# Minibinder design against a Verrucomicrobiota carboxymuconolactone decarboxylase family protein

A tyrosine on one of the target's helices sits in the middle of this site, with lysines, an arginine and several acidic residues nearby. The target is a carboxymuconolactone decarboxylase family protein from a Verrucomicrobiota bacterium, possibly just one domain of it. All structures and changes in binding described here come from computation, with no measurement to confirm them.

Target sequence: MEQSKVNQLLGPALKSLYDIEGHLRKTTLEPALRELIKLRVSQINGCAYCIIYHRRDALKLGVAERRIHLLNAWREASESEYSERERAALAWAEAVTLISQHHLPDDVYAEAGRVFSEQELVDLNLAVMSINSWNRLSIAFRYEPERD

Starting binder, 90 residues: SRKLTARDKRRLRRMAREIFDNFVGDDDDDDGDDDDDALDAAFEDALDAILEDKDPEEVKAAIRKRLDSEVANFLIWMIDLAEGMRRRNQ

Co-folded model of the target and the binder:
């Protein structure tokens, strides 16, 4: 089904997803971190539409192309490629995205709690929930990646 | 031809403004004179084009060129929402 038709049928209901995004933009989670999360979650879910979308935004924020390229292997990448904060967020994002496999492992929770405040941890989880919802919408209705 | 009612236009304008203000935020405590005026002008131009029933494909292209992807995406949704409202007014 075409994206324009999905938008018409959902109508005002989509406002809730945009309201969540508006909240996330006001948090203390830095914009580059939020884009890395969106991109990594989109890779895990295989959302081509969202991968192209968020790669573009990450580049506009000054995220180095190398860091975008290595993102699917962030666990193997040098610690100089991803900060302690970024690594904790990526581990959280993967665990929540794949929640039916291992839930949220205690070591992932503990590391995130060490790095993020309670407010930031809840906001991080909301960011992960939000991108998963957008991925599900885009994948289910076969949204095509934008061409340049 | 299909047209938005005055009530539809007021509803769309209020909704679009509310979402846009959330996206740019007022908590950053920036001086507000950097790119905020240019961004607000681009948003208002896009919103006016949506409400004036201009060619949707031309409006979508202009939005994508001038605005970041998240702002562009919600405005493209607004175009589709307006089209839905026009069809109901038939």
């Amino acid at each position: 089904m075409e994206q324009s038709k999905v938008n018409q049928l959902l109508g005002p209901a989509l406002k809730s997803l945009y309201d969540i995004e508006g909240h996330l933009r006001k948090t203390t989670l830095e914009p580059a971190l939020r884009e890395l999360i969106k991109l990594r979650v989109s890779q895990i879910n295989g959302c081509a539409y969202c991968i192209i979308y968020h790669r573009r935004d990450a580049l506009k924020l000054g995220v180095a192309e190398r860091r975008i390229h290595l993102l699917n292997a962030w666990r193997e990448a040098s610690e100089s490629e991803y900060s302690e904060r970024e690594r904790a967020a990526l581990a959280w994002a993967e665990a929540v995205t794949l929640i039916s496999q291992h839930h949220l492992p205690d070591d992932v929770y503990a590391e995130a709690g060490r790095v993020f405040s309670e407010q930031e941890l809840v906001d991080l989880n909301l960011a992960v929930m939000s991108i998963n919802s957008w991925n599900r919408l885009s994948i289910a209705f076969r949204y095509e990646p934008e061409r340049d | 031809s299909r047209k938005l009612t005055a009530r539809d236009k007021r509803r769309l304008r209020r909704m679009a403004r509310e979402i846009f203000d959330n996206f740019v935020g007022d908590d950053d405590d920036d001086d507000g004179d950097d790119d905020d005026d240019a961004l607000d002008a681009a948003f208002e131009d896009a919103l006016d084009a949506i409400l004036e029933d201009k060619d949707p494909e031309e409006v979508k292209a202009a939005i994508r060129k001038r605005l970041d992807s998240e702002v562009a995406n919600f405005l493209i949704w607004m175009i589709d929402l307006a089209e839905g409202m026009r069809r109901r007014n038939q």

The binder faces target Y18 and its surroundings mainly with helices 1 and 4. Substitutions are always in the binder, and each variant is built on and compared with the current lead, the best design so far.

Variant 1. L67F+E70D is predicted to strengthen binding and becomes the current lead. Loop residue 67 goes from grazing target K60 to having no steady contact. On helix 4, D70 keeps the salt bridges to target R25 and K38, stops packing against E21, and trades the like-charged neighbor E35 for D57. A shorter acid may fit this mixed-charge patch better, though neither substitution is tested alone.

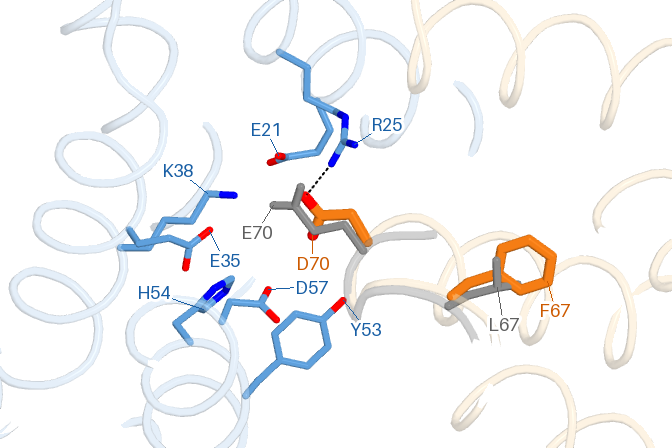
E70D and L67F near target E21, R25, K38 and D57, with old side chains in gray, new ones in orange and target residues in blue. The close-ups each come from a single predicted structure, whose polar contacts are dashed; the text follows the consensus of the predictions, so the two can differ.

Variant 2. With D70H, predicted affinity decreases. Histidine hydrogen bonds to target K38 but loses both salt bridges. That pairing probably outweighs any repulsion the aspartate feels from target E21 and D57.

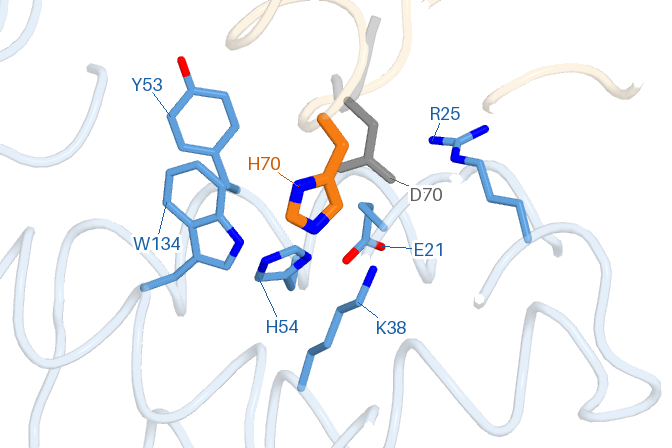
D70H with target E21, R25, K38 and Y53.

Variant 3. W77Y scores above the current lead and replaces it. The helix 4 tyrosine keeps the packing on target N7, G11, L14, K15 and Y18, gives up P12, and hydrogen bonds to the backbone of K15 as well as G11. Binder M15 now reaches target P12 and binder D70 bonds to target Y53, while binder R64 and D68 each lose a salt bridge. The smaller ring and its hydroxyl seem well matched to the accessible backbone here.

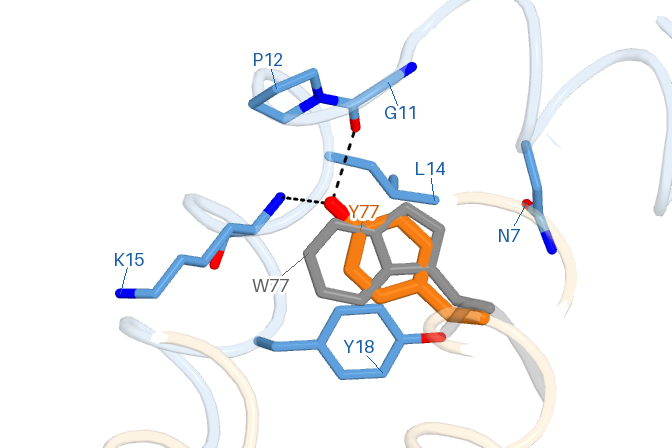
W77Y with target N7, G11, L14, K15 and Y18.

Variant 4. For F23L, the predicted effect is strongly negative. The helix 1 phenylalanine lies across target E21, G22 and R25, whereas leucine retains only the packing and backbone hydrogen bond with R25. A flat ring probably covers the space over the glycine better than a branched side chain.

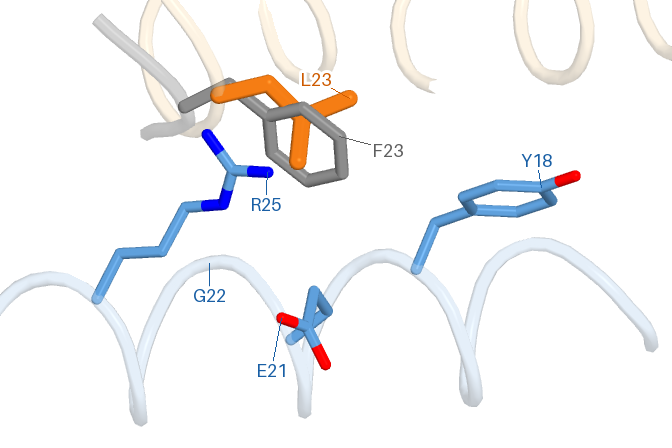
F23L with target Y18, E21, G22 and R25.

Variant 5. E18M+I19P+K60N+L81F is predicted to weaken binding greatly. Binder M18 loses the salt bridge to target K15. Binder P19 still packs on target K15 and Y18, but proline may distort helix 1, and nearby contacts do shift. N60 loses a marginal contact, and F81 covers target G11 and P12 as leucine did. No single cause can be isolated.

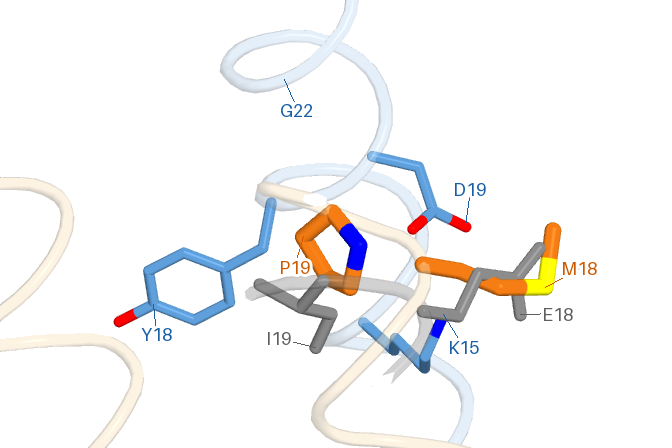
I19P and E18M with target K15, Y18, D19 and G22.

Variant 6. D28L leaves predicted affinity about the same and is not kept. Neither side chain at this loop position makes steady contact with the target.

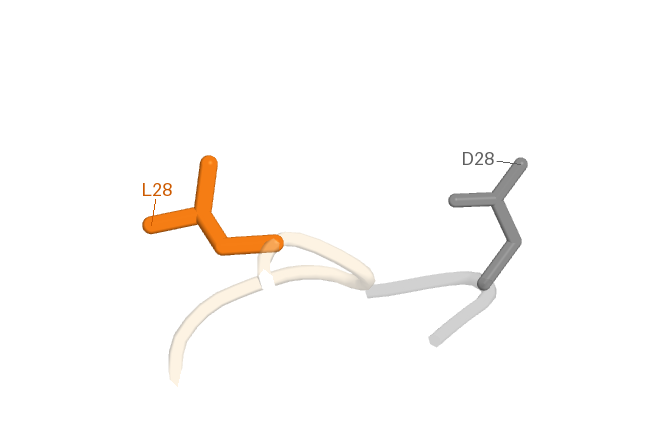
D28L, with the old binder superposed on the new pose and no target residue near enough to draw.

Variant 7. F23Q+S69Q+N73F+F74V scores level with the current lead, which stays. Binder Q23 packs only on target R25. On helix 4, Q69 adds contact with target R56, F73 trades a hydrogen bond to target Y18 for packing across Y18, Y53 and W134, and V74 still touches Y18. These gains may offset the loss of the ring at 23.

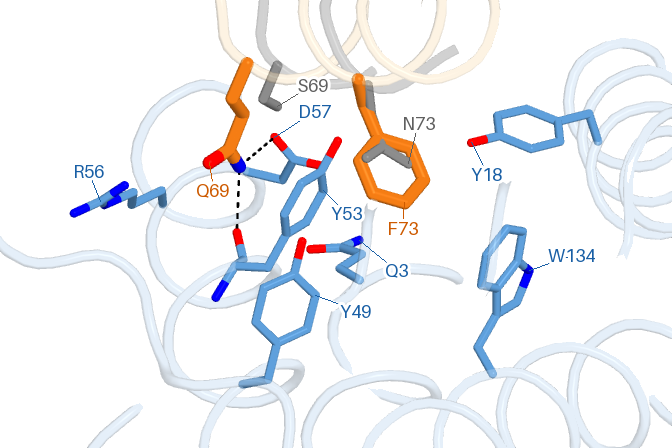
S69Q and N73F with target Y18, Y53, R56, D57 and W134.

Variant 8. Predicted affinity decreases sharply with F23L+G84A. Binder A84 adds packing on target Q8, but L23 again leaves target E21 and G22 uncovered. Since F23L alone fares similarly, it is the likely cause.

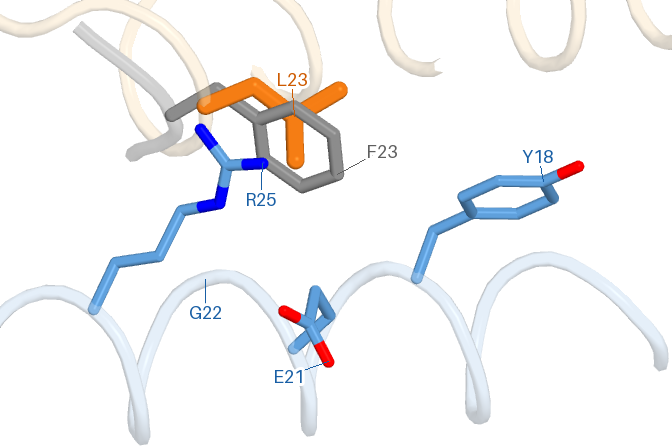
F23L beside target E21, G22 and R25.

Variant 9. R87A has a neutral predicted effect and is not carried forward. Trimming this helix 4 arginine removes both a hydrogen bond to target Q8 and a like-charge encounter with target K5, which may roughly cancel.

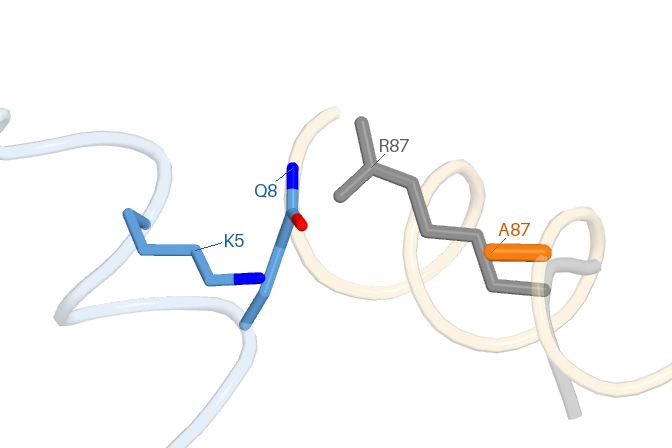
R87A with target K5 and Q8.

Variant 10. E18K+D68G scores far below the current lead. Two salt bridges disappear, from binder E18 to target K15 and from binder D68 to target K60. Charge reversal beside a lysine is a plausible cost, although the loop glycine may contribute too.

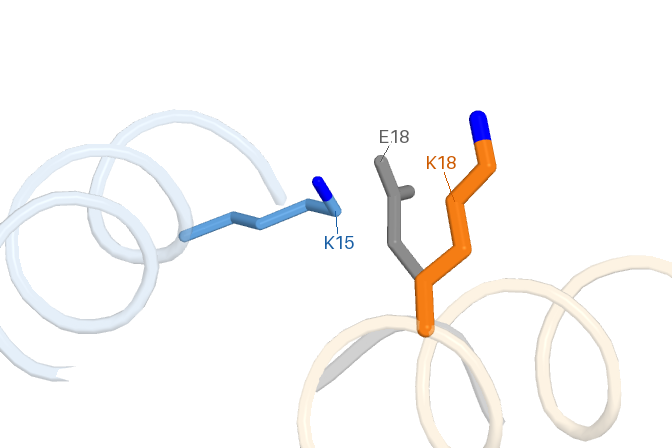
E18K with target K15.

Variant 11. For N22S+D28L+N73Q+F74M the predicted effect is positive, and all four pass into the current lead. Binder S22 still packs on target G22 but releases K26, and L28 makes no steady contact. Binder Q73 stays against target Y53 without the hydrogen bond to Y18, while M74 replaces phenylalanine against Y18. Binder D70 gains a backbone hydrogen bond to target Y53. These contacts do not clearly explain the improvement.

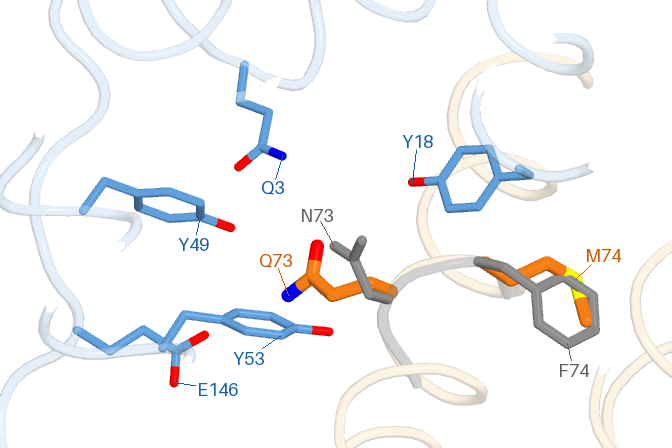
N73Q and F74M with target Y18, Y49 and Y53.

Variant 12. R11E+M15L+F23M+Y77L is predicted to weaken binding substantially. Binder L77 reaches only target N7 and L14 and loses both of the tyrosine's hydrogen bonds to the target backbone. On helix 1, E11 leaves target P12, L15 leaves target K15, and M23 shifts its packing from target E21 and R25 toward Y18. Removing two well-connected rings is probably costly, but their shares cannot be separated.

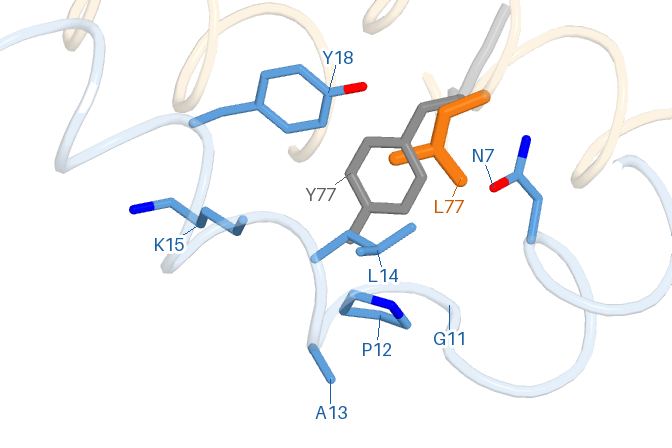
Y77L with target N7, G11, L14, K15 and Y18.

Variant 13. With R11E+F23M+I63A+R87A, predicted affinity decreases. Binder M23 packs on target Y18, E21 and R25 but misses G22, and E11 loses target P12. Position 63 has no steady target contact either way, and R87A was neutral on an earlier lead. The ring's removal is a reasonable suspect, though it is not isolated.

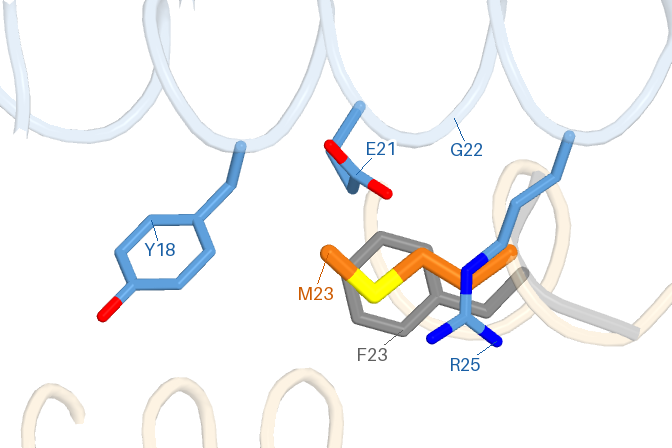
F23M with target Y18, E21, G22 and R25.

Variant 14. D80E scores below the current lead. Both acids pack on target S4 and N7, but glutamate moves the hydrogen bond from N7 to Q8. The shorter reach of aspartate appears to suit this part of helix 4.

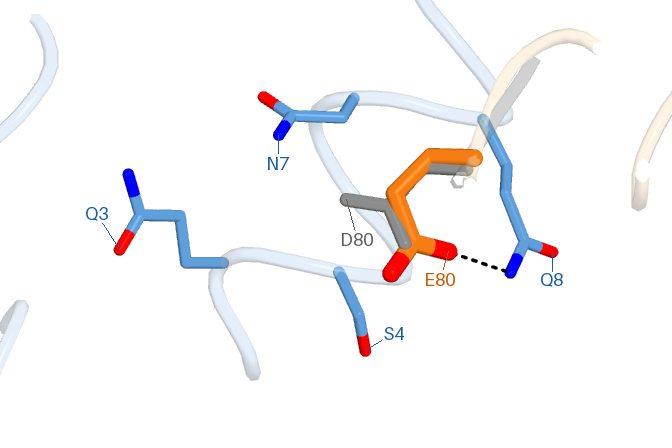
D80E with target S4, N7 and Q8.

Variant 15. The predicted effect of M15W+E18R+F23R+G84E is strongly negative. Binder R18 pairs with target D19 instead of K15, and R23 puts a positive charge beside target R25 while leaving E21 and G22. Binder W15 gains target Y18 and D19 but loses P12, and I19 loses its packing. Binder E84 adds contact with target Q8. The new contacts apparently cannot make up for the disruption along helix 1.

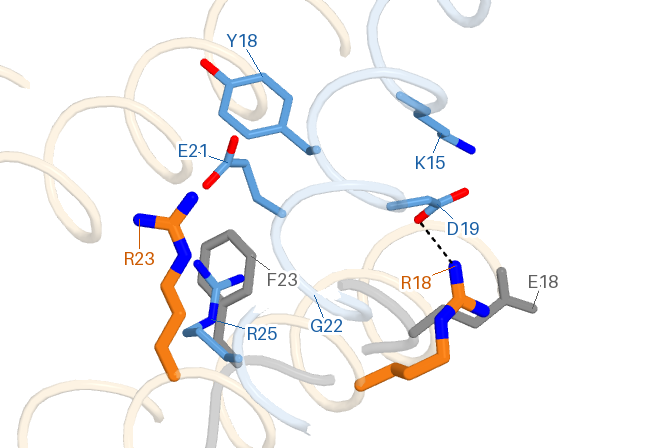
F23R and E18R with target K15, D19, G22 and R25.

Variant 16. I19Q+S69F+L81V+E83L falls far below the current lead in predicted affinity. Binder F69 packs on target Y53 but loses the hydrogen bonds to Y53 and D57. Binder Q19 exchanges packing on target Y18 for a hydrogen bond to D19, V81 no longer reaches target P12, and L83 only skims target Q8. Several small losses may add up.

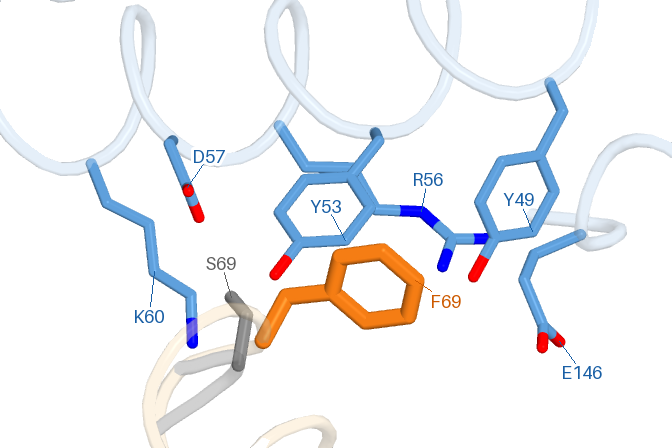
S69F with target Y53, R56 and D57.

Variant 17. E18I is predicted to weaken binding. Isoleucine still packs on target K15 but cannot form the salt bridge. This single substitution suggests that the charge matters, consistent with the combined variants that replace binder E18.

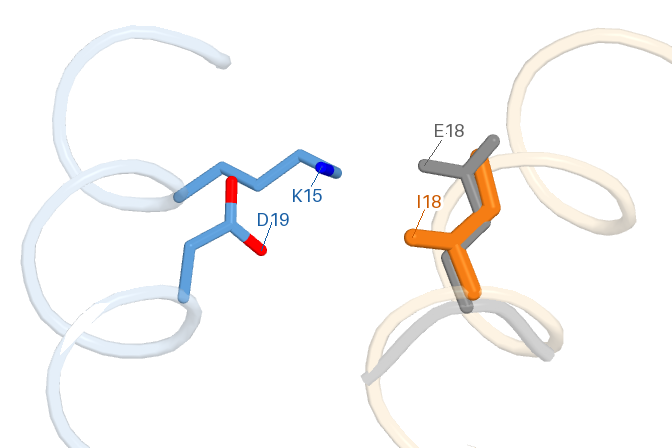
E18I with target K15 and D19.

Variant 18. R11Q makes little difference to predicted affinity, so the current lead stands. Glutamine only brushes target P12, where arginine packed against it, suggesting that this helix 1 contact contributes little.

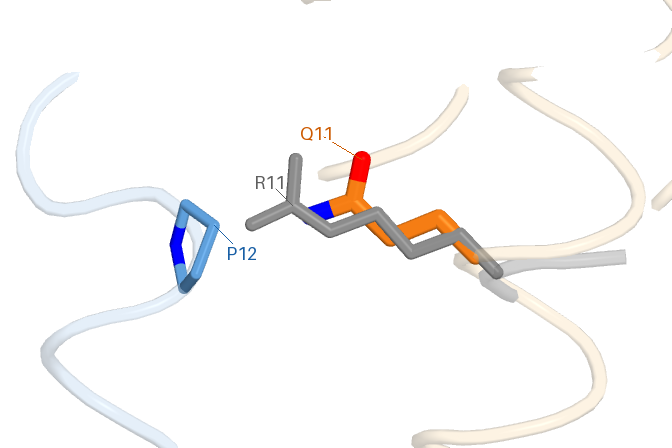
R11Q with target P12.

Variant 19. S69A+D70K brings a large decrease in predicted affinity. Binder A69 keeps the backbone hydrogen bond to target Y53 but loses the packing there and the bond to D57. Binder K70 loses the salt bridge to target R25 and the bonds to Y53, and sits near the like charge of target K38. Together with D70H, this points to a preference for an acid at 70, though S69A may share the cost.

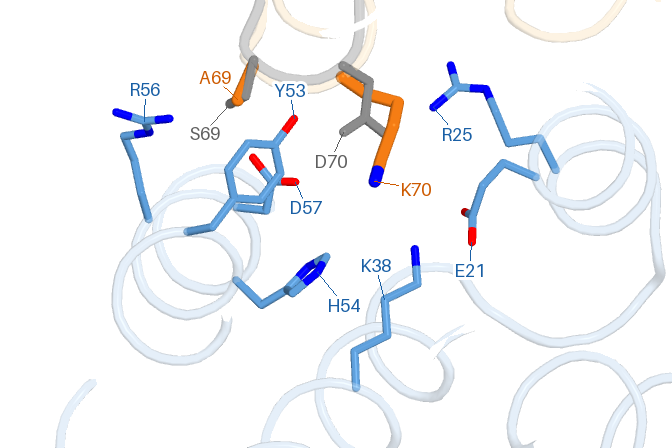
D70K and S69A with target R25, K38, Y53 and D57.

The best design overall is variant 11, which carries N22S+D28L+L67F+E70D+N73Q+F74M+W77Y. It scores far above the starting binder, and its interface is predicted with confidence.

Final binder sequence: SRKLTARDKRRLRRMAREIFDSFVGDDLDDDGDDDDDALDAAFEDALDAILEDKDPEEVKAAIRKRFDSDVAQMLIYMIDLAEGMRRRNQ

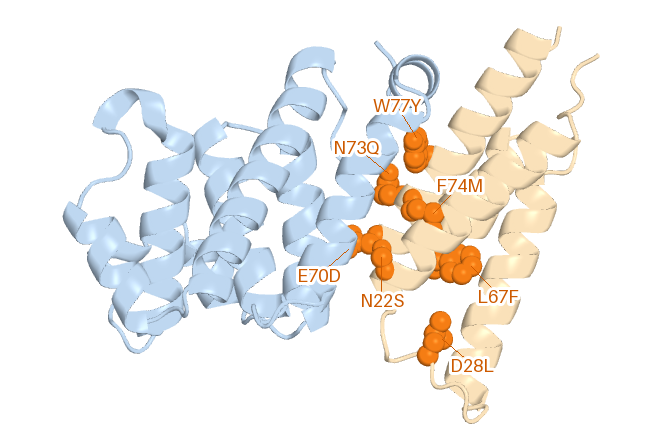
The final complex, with the target in pale blue, the binder in pale orange and side chains that differ from the start as orange spheres.

The predictions favor a binder with two aromatic anchors. Tyrosine at 77 packs from target N7 to Y18 and bonds to the backbone of G11 and K15, while phenylalanine at 23 covers target E21, G22 and R25. Losing the latter is tolerated only alongside other substitutions that extend helix 4's contacts. Binder M15, I19, M74 and L81 supply the surrounding nonpolar packing, though none is tested alone.

The predictions also favor acids in three places: glutamate at 18 for target K15, aspartate at 70 for target R25 and Y53, and aspartate at 80 for target N7. Position 69 appears to suit a polar side chain that can bond to target D57, while positions 11, 28 and 87 tolerate at least some change. Choices to avoid are leucine at 23, glutamate at 80, loss of the negative charge at 18 or 70, and probably proline within helix 1.